The target was a polymerase beta nucleotidyltransferase domain-containing protein from Alphaproteobacteria, possibly a single domain of it. Its binding site combined helices bearing exposed hydrophobic and basic side chains with neighbouring strands and loops.

Target sequence: MAVTRSVAVYGFGSAFAKIGTPKIVANDVDLLILHQGVNLDSCRFAIACKRYLQDSVTYAHITMLSNTEEKHCQFIKTAQAVRLGTIHEACIGGDLKLLQRALRLLASPCKSHD

Starting binder, a 68-residue minibinder: MSLYEERLKEIEKLEKELGPEEKKEGYKILKKEFKKIDPSDDKKLEEIFELVMEIGNAVLEIYKKYLN

A model of the two together, with the target as the first chain:
Amino acid sequence: MAVTRSVAVYGFGSAFAKIGTPKIVANDVDLLILHQGVNLDSCRFAIACKRYLQDSVTYAHITMLSNTEEKHCQFIKTAQAVRLGTIHEACIGGDLKLLQRALRLLASPCKSHD
Amino acid sequence: MSLYEERLKEIEKLEKELGPEEKKEGYKILKKEFKKIDPSDDKKLEEIFELVMEIGNAVLEIYKKYLN
């Protein structure tokens, strides 16, 4: 089984409001890329995925943590981040479409007028 | 100074801002890759430098903006 690079994608911030918080229209979307961060290639892939996501969700603010860095800071738990999906190296286009669908389902609308 | 020395100084500055070892395990992997590059190969130095800075600044942003 060949190792396939992948990144997990999470949403956080006001667009993914917590239970019990008034739902408001958010101006932007905060996304986290959680990546392997174990060598040059995994870091290159993470940055490529950031660019793919930025092209797909132009109003997004995208940040990154490696798996190890996340384990130390527990950002996903602290921010109550919502898992949106995964981008696999072997299926980038399809995974991006699934992520866009997850965003429409799980995030507050950013703008009604486009 | 050389491009290598300038970029290494910037890498070390950001490393200091990141602080504890557990915040920069991935960062240090990329720093090691940077130090393997021929110091006269400016194109590779800039390419890898950009990766180091993007990964490091993403971590720093998390701590400064969201975990303060």

The binder's second helix lay against target L40, C43, T68 and H72, while its third ran from target R44 and I47 across M64 to F75. Nothing was tested at the bench: every structure and every effect on binding was computed. Each design added swaps to the baseline, the best binder up to that point.

## Design 1: L51F, I55K, Y66F

The L51F, I55K, Y66F variant's predicted affinity decreased. Both phenylalanines kept their predecessors' packing partners. Binder K55 left target I47, hydrogen-bonded to H35 and formed a salt bridge with E69. Those polar gains may not have repaid the cost of putting a charge among hydrophobic residues, although no swap was tested alone.

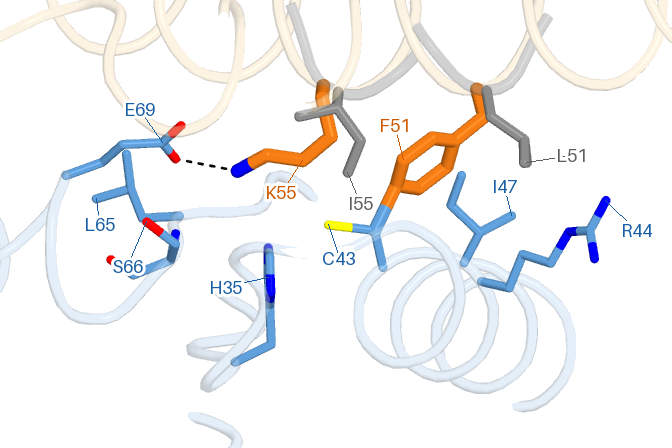
I55K and L51F near target H35, R44, I47 and E69, with old side chains gray, new ones orange and target residues blue. Only one of the repeated predictions is pictured each time, with dashes for its possible hydrogen bonds; the text goes by what most predictions agree on, which may be fewer bonds.

## Design 2: E54W, A58V, I62A

The complex bearing E54W, A58V and I62A was likely far looser than the baseline's, and could not be modelled reliably. Binder E54 had paired with target K50, A58 had rested on M64, and I62 had covered T63, L65 and F75. Lost charge, crowding by valine or a cavity left by alanine could each have contributed.

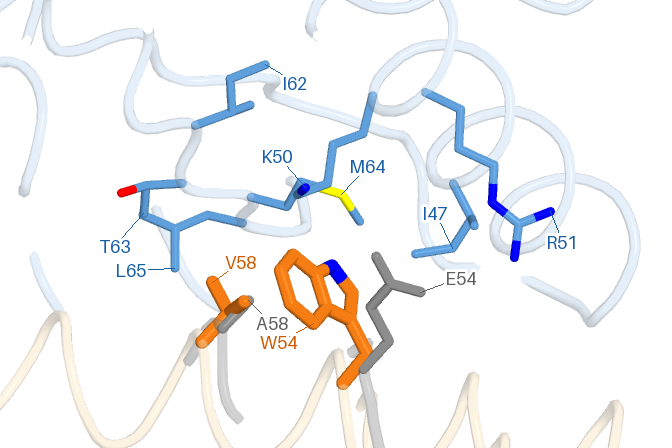
E54W and A58V beside target I47, K50, R51 and M64.

## Design 3: E22K, A58E, V59N

With E22K, A58E and V59N, the binder was expected to bind much worse, and no dependable placement emerged. Binder E22 had leaned on target H72, while V59 had only grazed the surface. Glutamate at binder position 58 plausibly brought unwelcome bulk and charge against target M64.

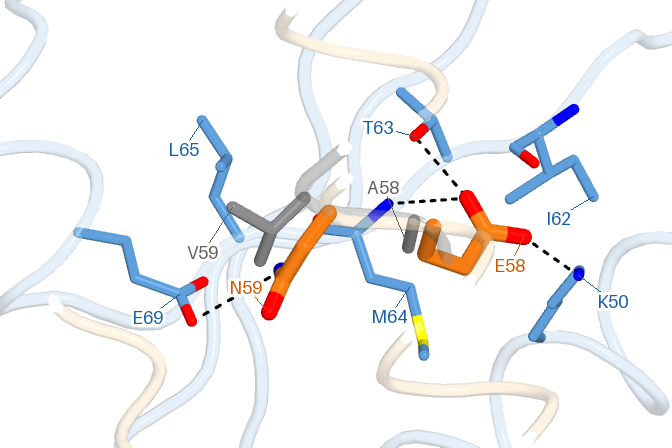
A58E and V59N beside target T63, M64, L65 and E69.

## Design 4: E25V, L30P, Y63F

E25V, L30P and Y63F sharply reduced predicted affinity and left the binding geometry uncertain. The original residues had touched target T68, L40 with C43, and C73, respectively. Proline lacks the backbone hydrogen that a helix needs, so L30P was a reasonable suspect.

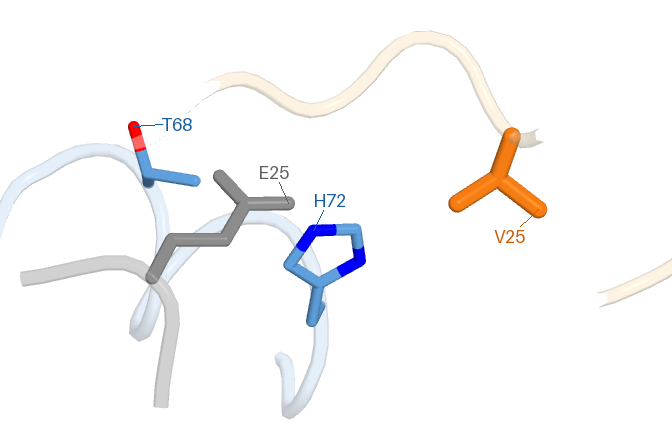
E25V, laid onto the earlier design's pose, near target T68 and H72.

## Design 5: K23I, E47L, Y66A

K23I, E47L and Y66A likely made the complex much looser, with no trustworthy arrangement to inspect. Binder K23 had made little contact. However, leucine could not replace binder E47's salt bridge to target R44, and alanine was presumably too short to cover target F12 and F75 as the tyrosine had.

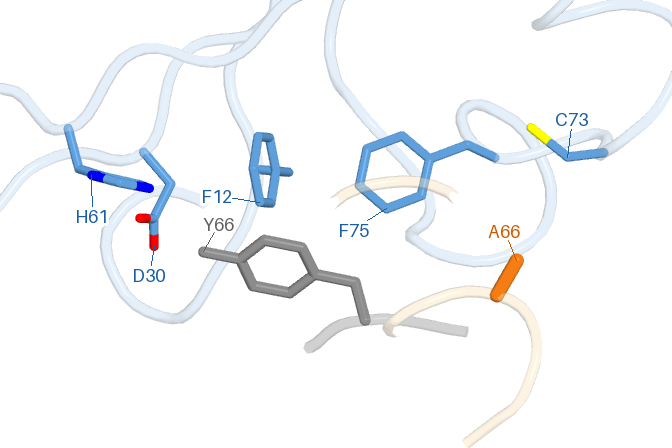
Y66A, laid onto the earlier design's pose, near target F12, D30 and F75.

## Design 6: E22F, V52P, A58S

The binder carrying E22F, V52P and A58S was predicted to bind far worse. Binder F22 scarcely reached target H72, and S58 stayed on M64 but lost the backbone hydrogen bond to T63. Position 52 made no lasting target contact, yet proline there could have distorted the third helix.

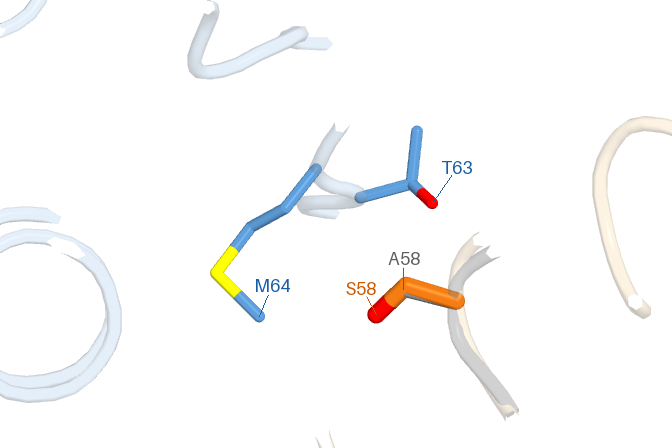
A58S beside target T63 and M64.

## Design 7: V52N, I55M, A58S

Predicted affinity increased with V52N, I55M and A58S, which became part of the baseline. Binder M55 kept target I47 and exchanged M64 for H35 and C43, suggesting that a flexible, uncharged chain suited this patch. Binder N52 stayed off the target, and E54 gained a salt bridge to target R51, though some packing on L40 and R44 was lost.

Binder S58 retained the backbone bond to target T63 this time, so serine alone probably did not explain the previous result. Credit here belonged to the swaps as a group.

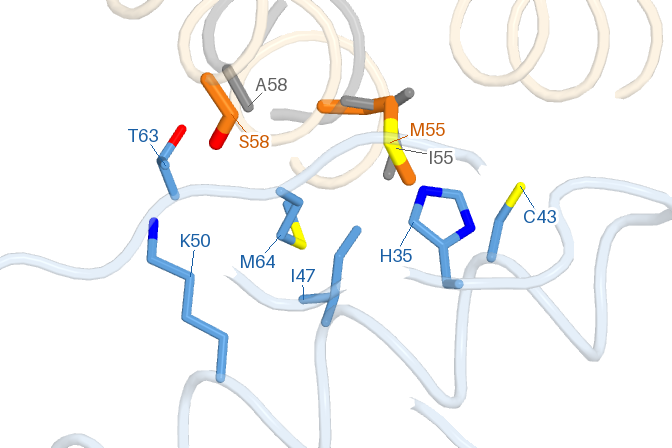
I55M and A58S among target H35, C43, I47, T63 and M64.

## Design 8: L30I, E54D

With L30I and E54D, the complex was likely far looser than the new baseline's, and its geometry was unresolved. Both swaps looked conservative. Aspartate, however, may have been too short to reach target K50 and R51 as glutamate had, while isoleucine's branch near the backbone may have fitted poorly against target C43.

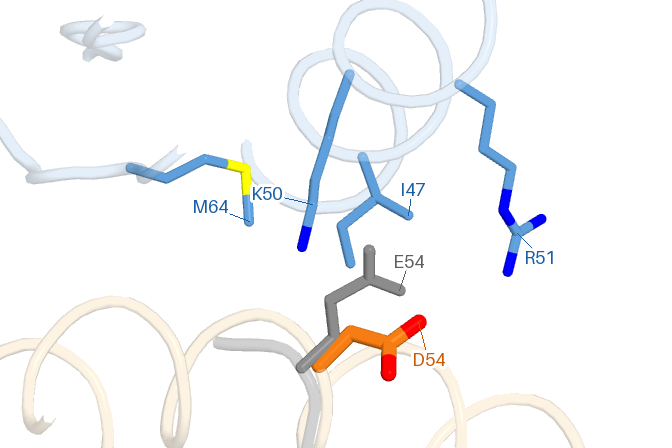
E54D near target I47, K50, R51 and M64.

## Design 9: E25P, L51D

E25P and L51D gave a binder expected to bind worse. Binder E25 had hydrogen-bonded to target S66, T68 and E69, despite sharing E69's charge; proline kept only packing. Binder D51 formed salt bridges with target R44 and R51, but binder E47 lost its own to R44, and G26 lost its backbone bond to E69. The new charge pairs apparently did not compensate.

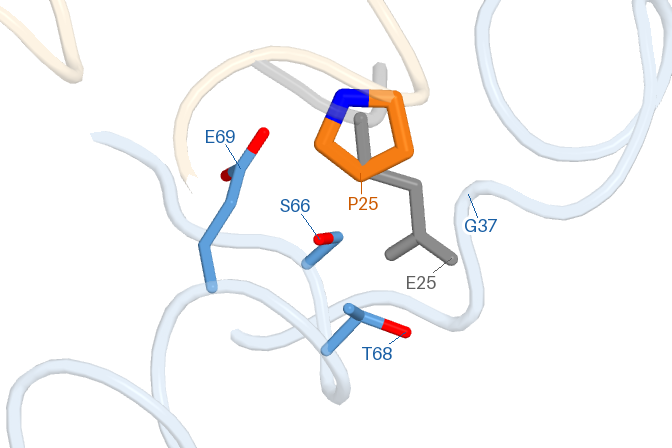
E25P near target G37, S66, T68 and E69.

## Design 10: E33P, L51R, Y63L

The E33P, L51R, Y63L variant's computed affinity fell steeply, and the model found no convincing fit. The replaced residues had rested on target L40, I47 and C73, respectively. Proline may have disrupted the second helix, and arginine may have been repelled by target R44 and R51.

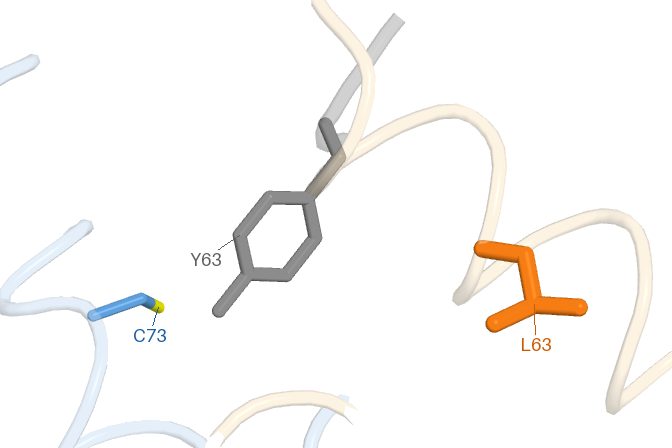
Y63L, laid onto the earlier design's pose, beside target C73.

## Design 11: E25L, L51F

The complex with E25L and L51F was likely much looser. Binder L25 touched only target T68 and made none of glutamate's hydrogen bonds. Binder F51 added packing on target R44, while I29 slipped off C43 and V59 off L65. As with proline, losing the polar contacts at position 25 was a plausible cost, but phenylalanine could not be cleared.

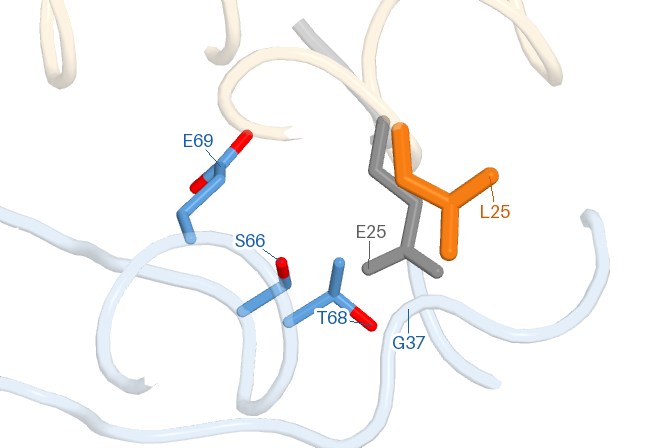
E25L near target G37, S66, T68 and E69.

## Design 12: K24R, L67A

With K24R and L67A, the binder was predicted to bind worse. Binder position 24 only brushed target E69 before and after. A67 lost leucine's hold on target C73, F75 and T78, and binder V59 and Y63 lost packing too, suggesting that leucine had helped seat this end of the helix.

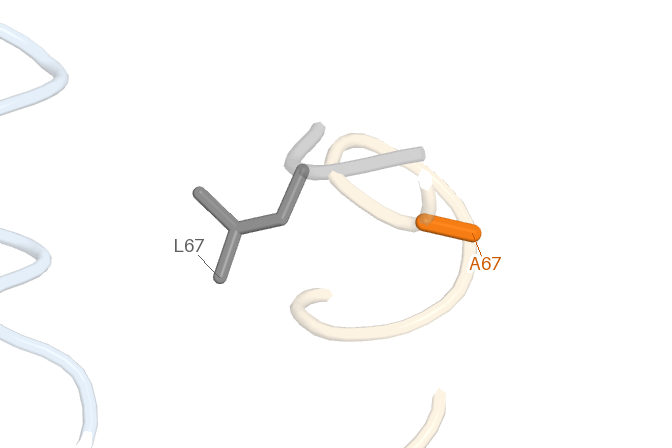
L67A, with the old binder laid onto the new pose and no target residue near enough to draw.

## Design 13: E22T, L30F

Modelled affinity dropped greatly with E22T and L30F, and the binder had no clear position on the target. Threonine may have fallen short of target H72, which glutamate had touched. Alternatively, a rigid ring may not have fitted where leucine had met target C43.

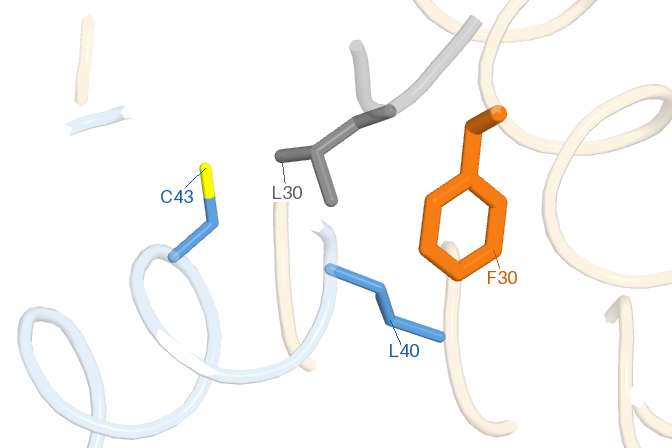
L30F, laid onto the earlier design's pose, near target L40 and C43.

## Design 14: V59G, L67S

V59G and L67S likely loosened the complex. Binder G59 lost target L65, S67 lost C73, F75 and T78, and Y63 again left C73. New contacts with target L40, R44 and T63 apparently did not offset this. The result echoed L67A, although glycine could also have destabilized the helix.

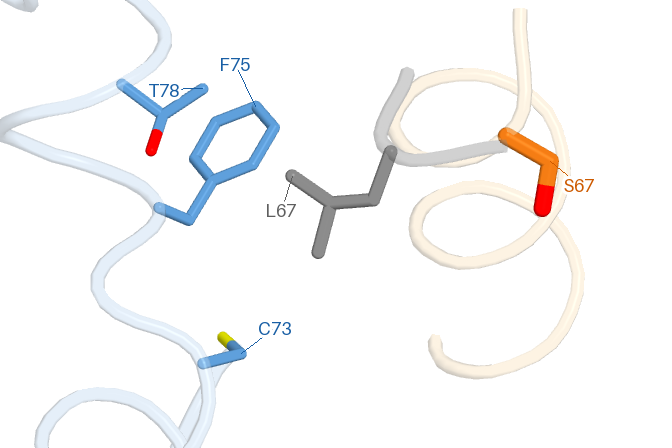
L67S near target C73, F75 and T78.

## Design 15: E22W, L67F

The binder with E22W and L67F was expected to bind far worse and could not be placed with confidence. Phenylalanine kept position 67 hydrophobic, but perhaps lacked leucine's fit against target C73, F75 and T78. Tryptophan beside target H72 could equally have been responsible.

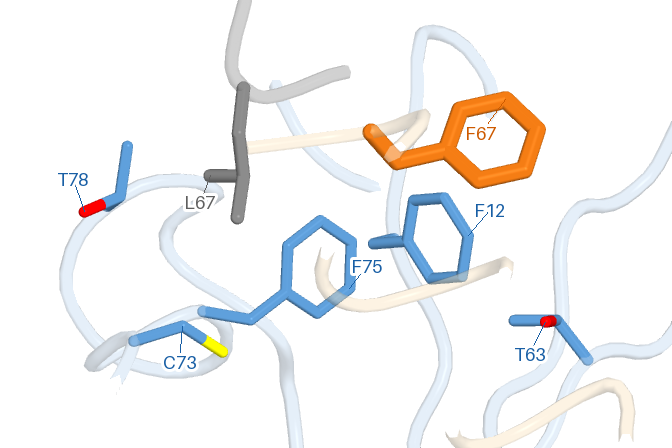
L67F, laid onto the earlier design's pose, near target F12, C73, F75 and T78.

## Design 16: Y27F, K28N

The Y27F, K28N variant's predicted affinity increased, and both swaps joined the baseline. Binder Y27 had only skimmed target E69, and neither new residue made steady target contact. Elsewhere, binder E54 stopped packing against target I47. The contacts did not explain the gain.

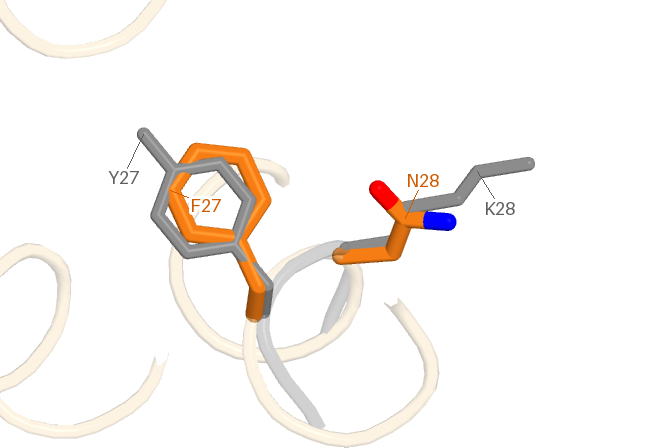
Y27F and K28N, with no target residue near enough to draw.

## Design 17: G26I, L30F, E47R

With G26I, L30F and E47R, the complex was likely far looser, and no reliable structure resulted. Binder G26's backbone had bonded to target E69, a close approach that isoleucine may have blocked. Phenylalanine again replaced the leucine on target C43, and arginine set a like charge opposite target R44.

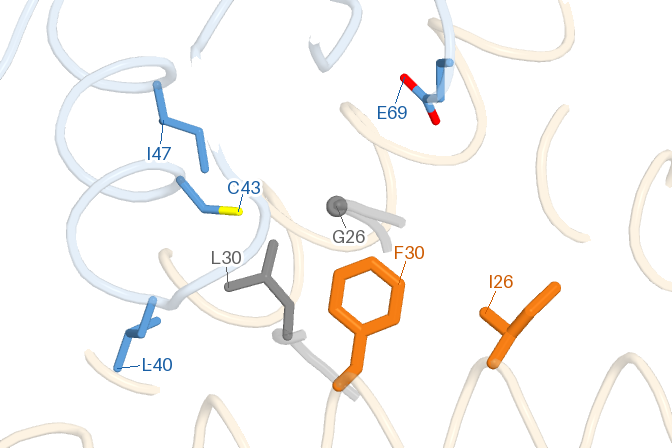
L30F and G26I near target L40, C43, I47 and E69.

## What the target wanted

Design 16 was the best overall, carrying Y27F, K28N, V52N, I55M and A58S. Its interface was modelled with confidence, and it was predicted to bind far better than the starting binder.

Final sequence: MSLYEERLKEIEKLEKELGPEEKKEGFNILKKEFKKIDPSDDKKLEEIFELNMEMGNSVLEIYKKYLN

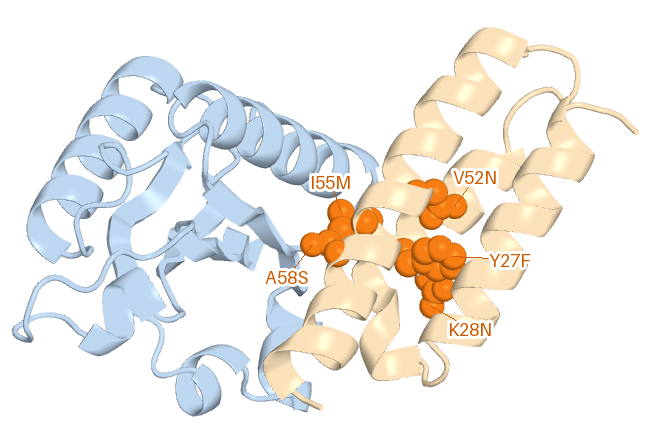
The final complex, with the target pale blue, the binder pale orange and side chains that differ from the start as orange spheres.

Because swaps always came in groups, the preferences at single positions remained inferences. The predictions favored hydrophobic coverage along the binder's third helix: L51 on target I47, M55 on H35, C43 and I47, and V59 on L65. Further along, binder I62, Y63, Y66 and L67 covered the patch around target C73 and F75, with Y66 also hydrogen-bonding to target D30. Binder position 58 suited a small residue, its serine bonding to the backbone of target M64.

The predictions also favored glutamates at binder positions 47 and 54, facing target R44, K50 and R51, and at 22, 25 and 61, hydrogen-bonding to target H72, the S66 to E69 stretch and H61, respectively. On the second helix, binder G26 allowed a close approach to target E69, while I29 and L30 covered C43.

Predicted binding suffered in designs that put proline in a helix, placed positive charge near the target's arginines, shortened binder E54, I62, Y66 or L67, or replaced E22, E25 or L30. Extra salt bridges did not rescue designs that gave up existing packing or hydrogen bonds. The favored designs kept most established contacts and combined modest interface changes with swaps at positions that had little or no contact with the target.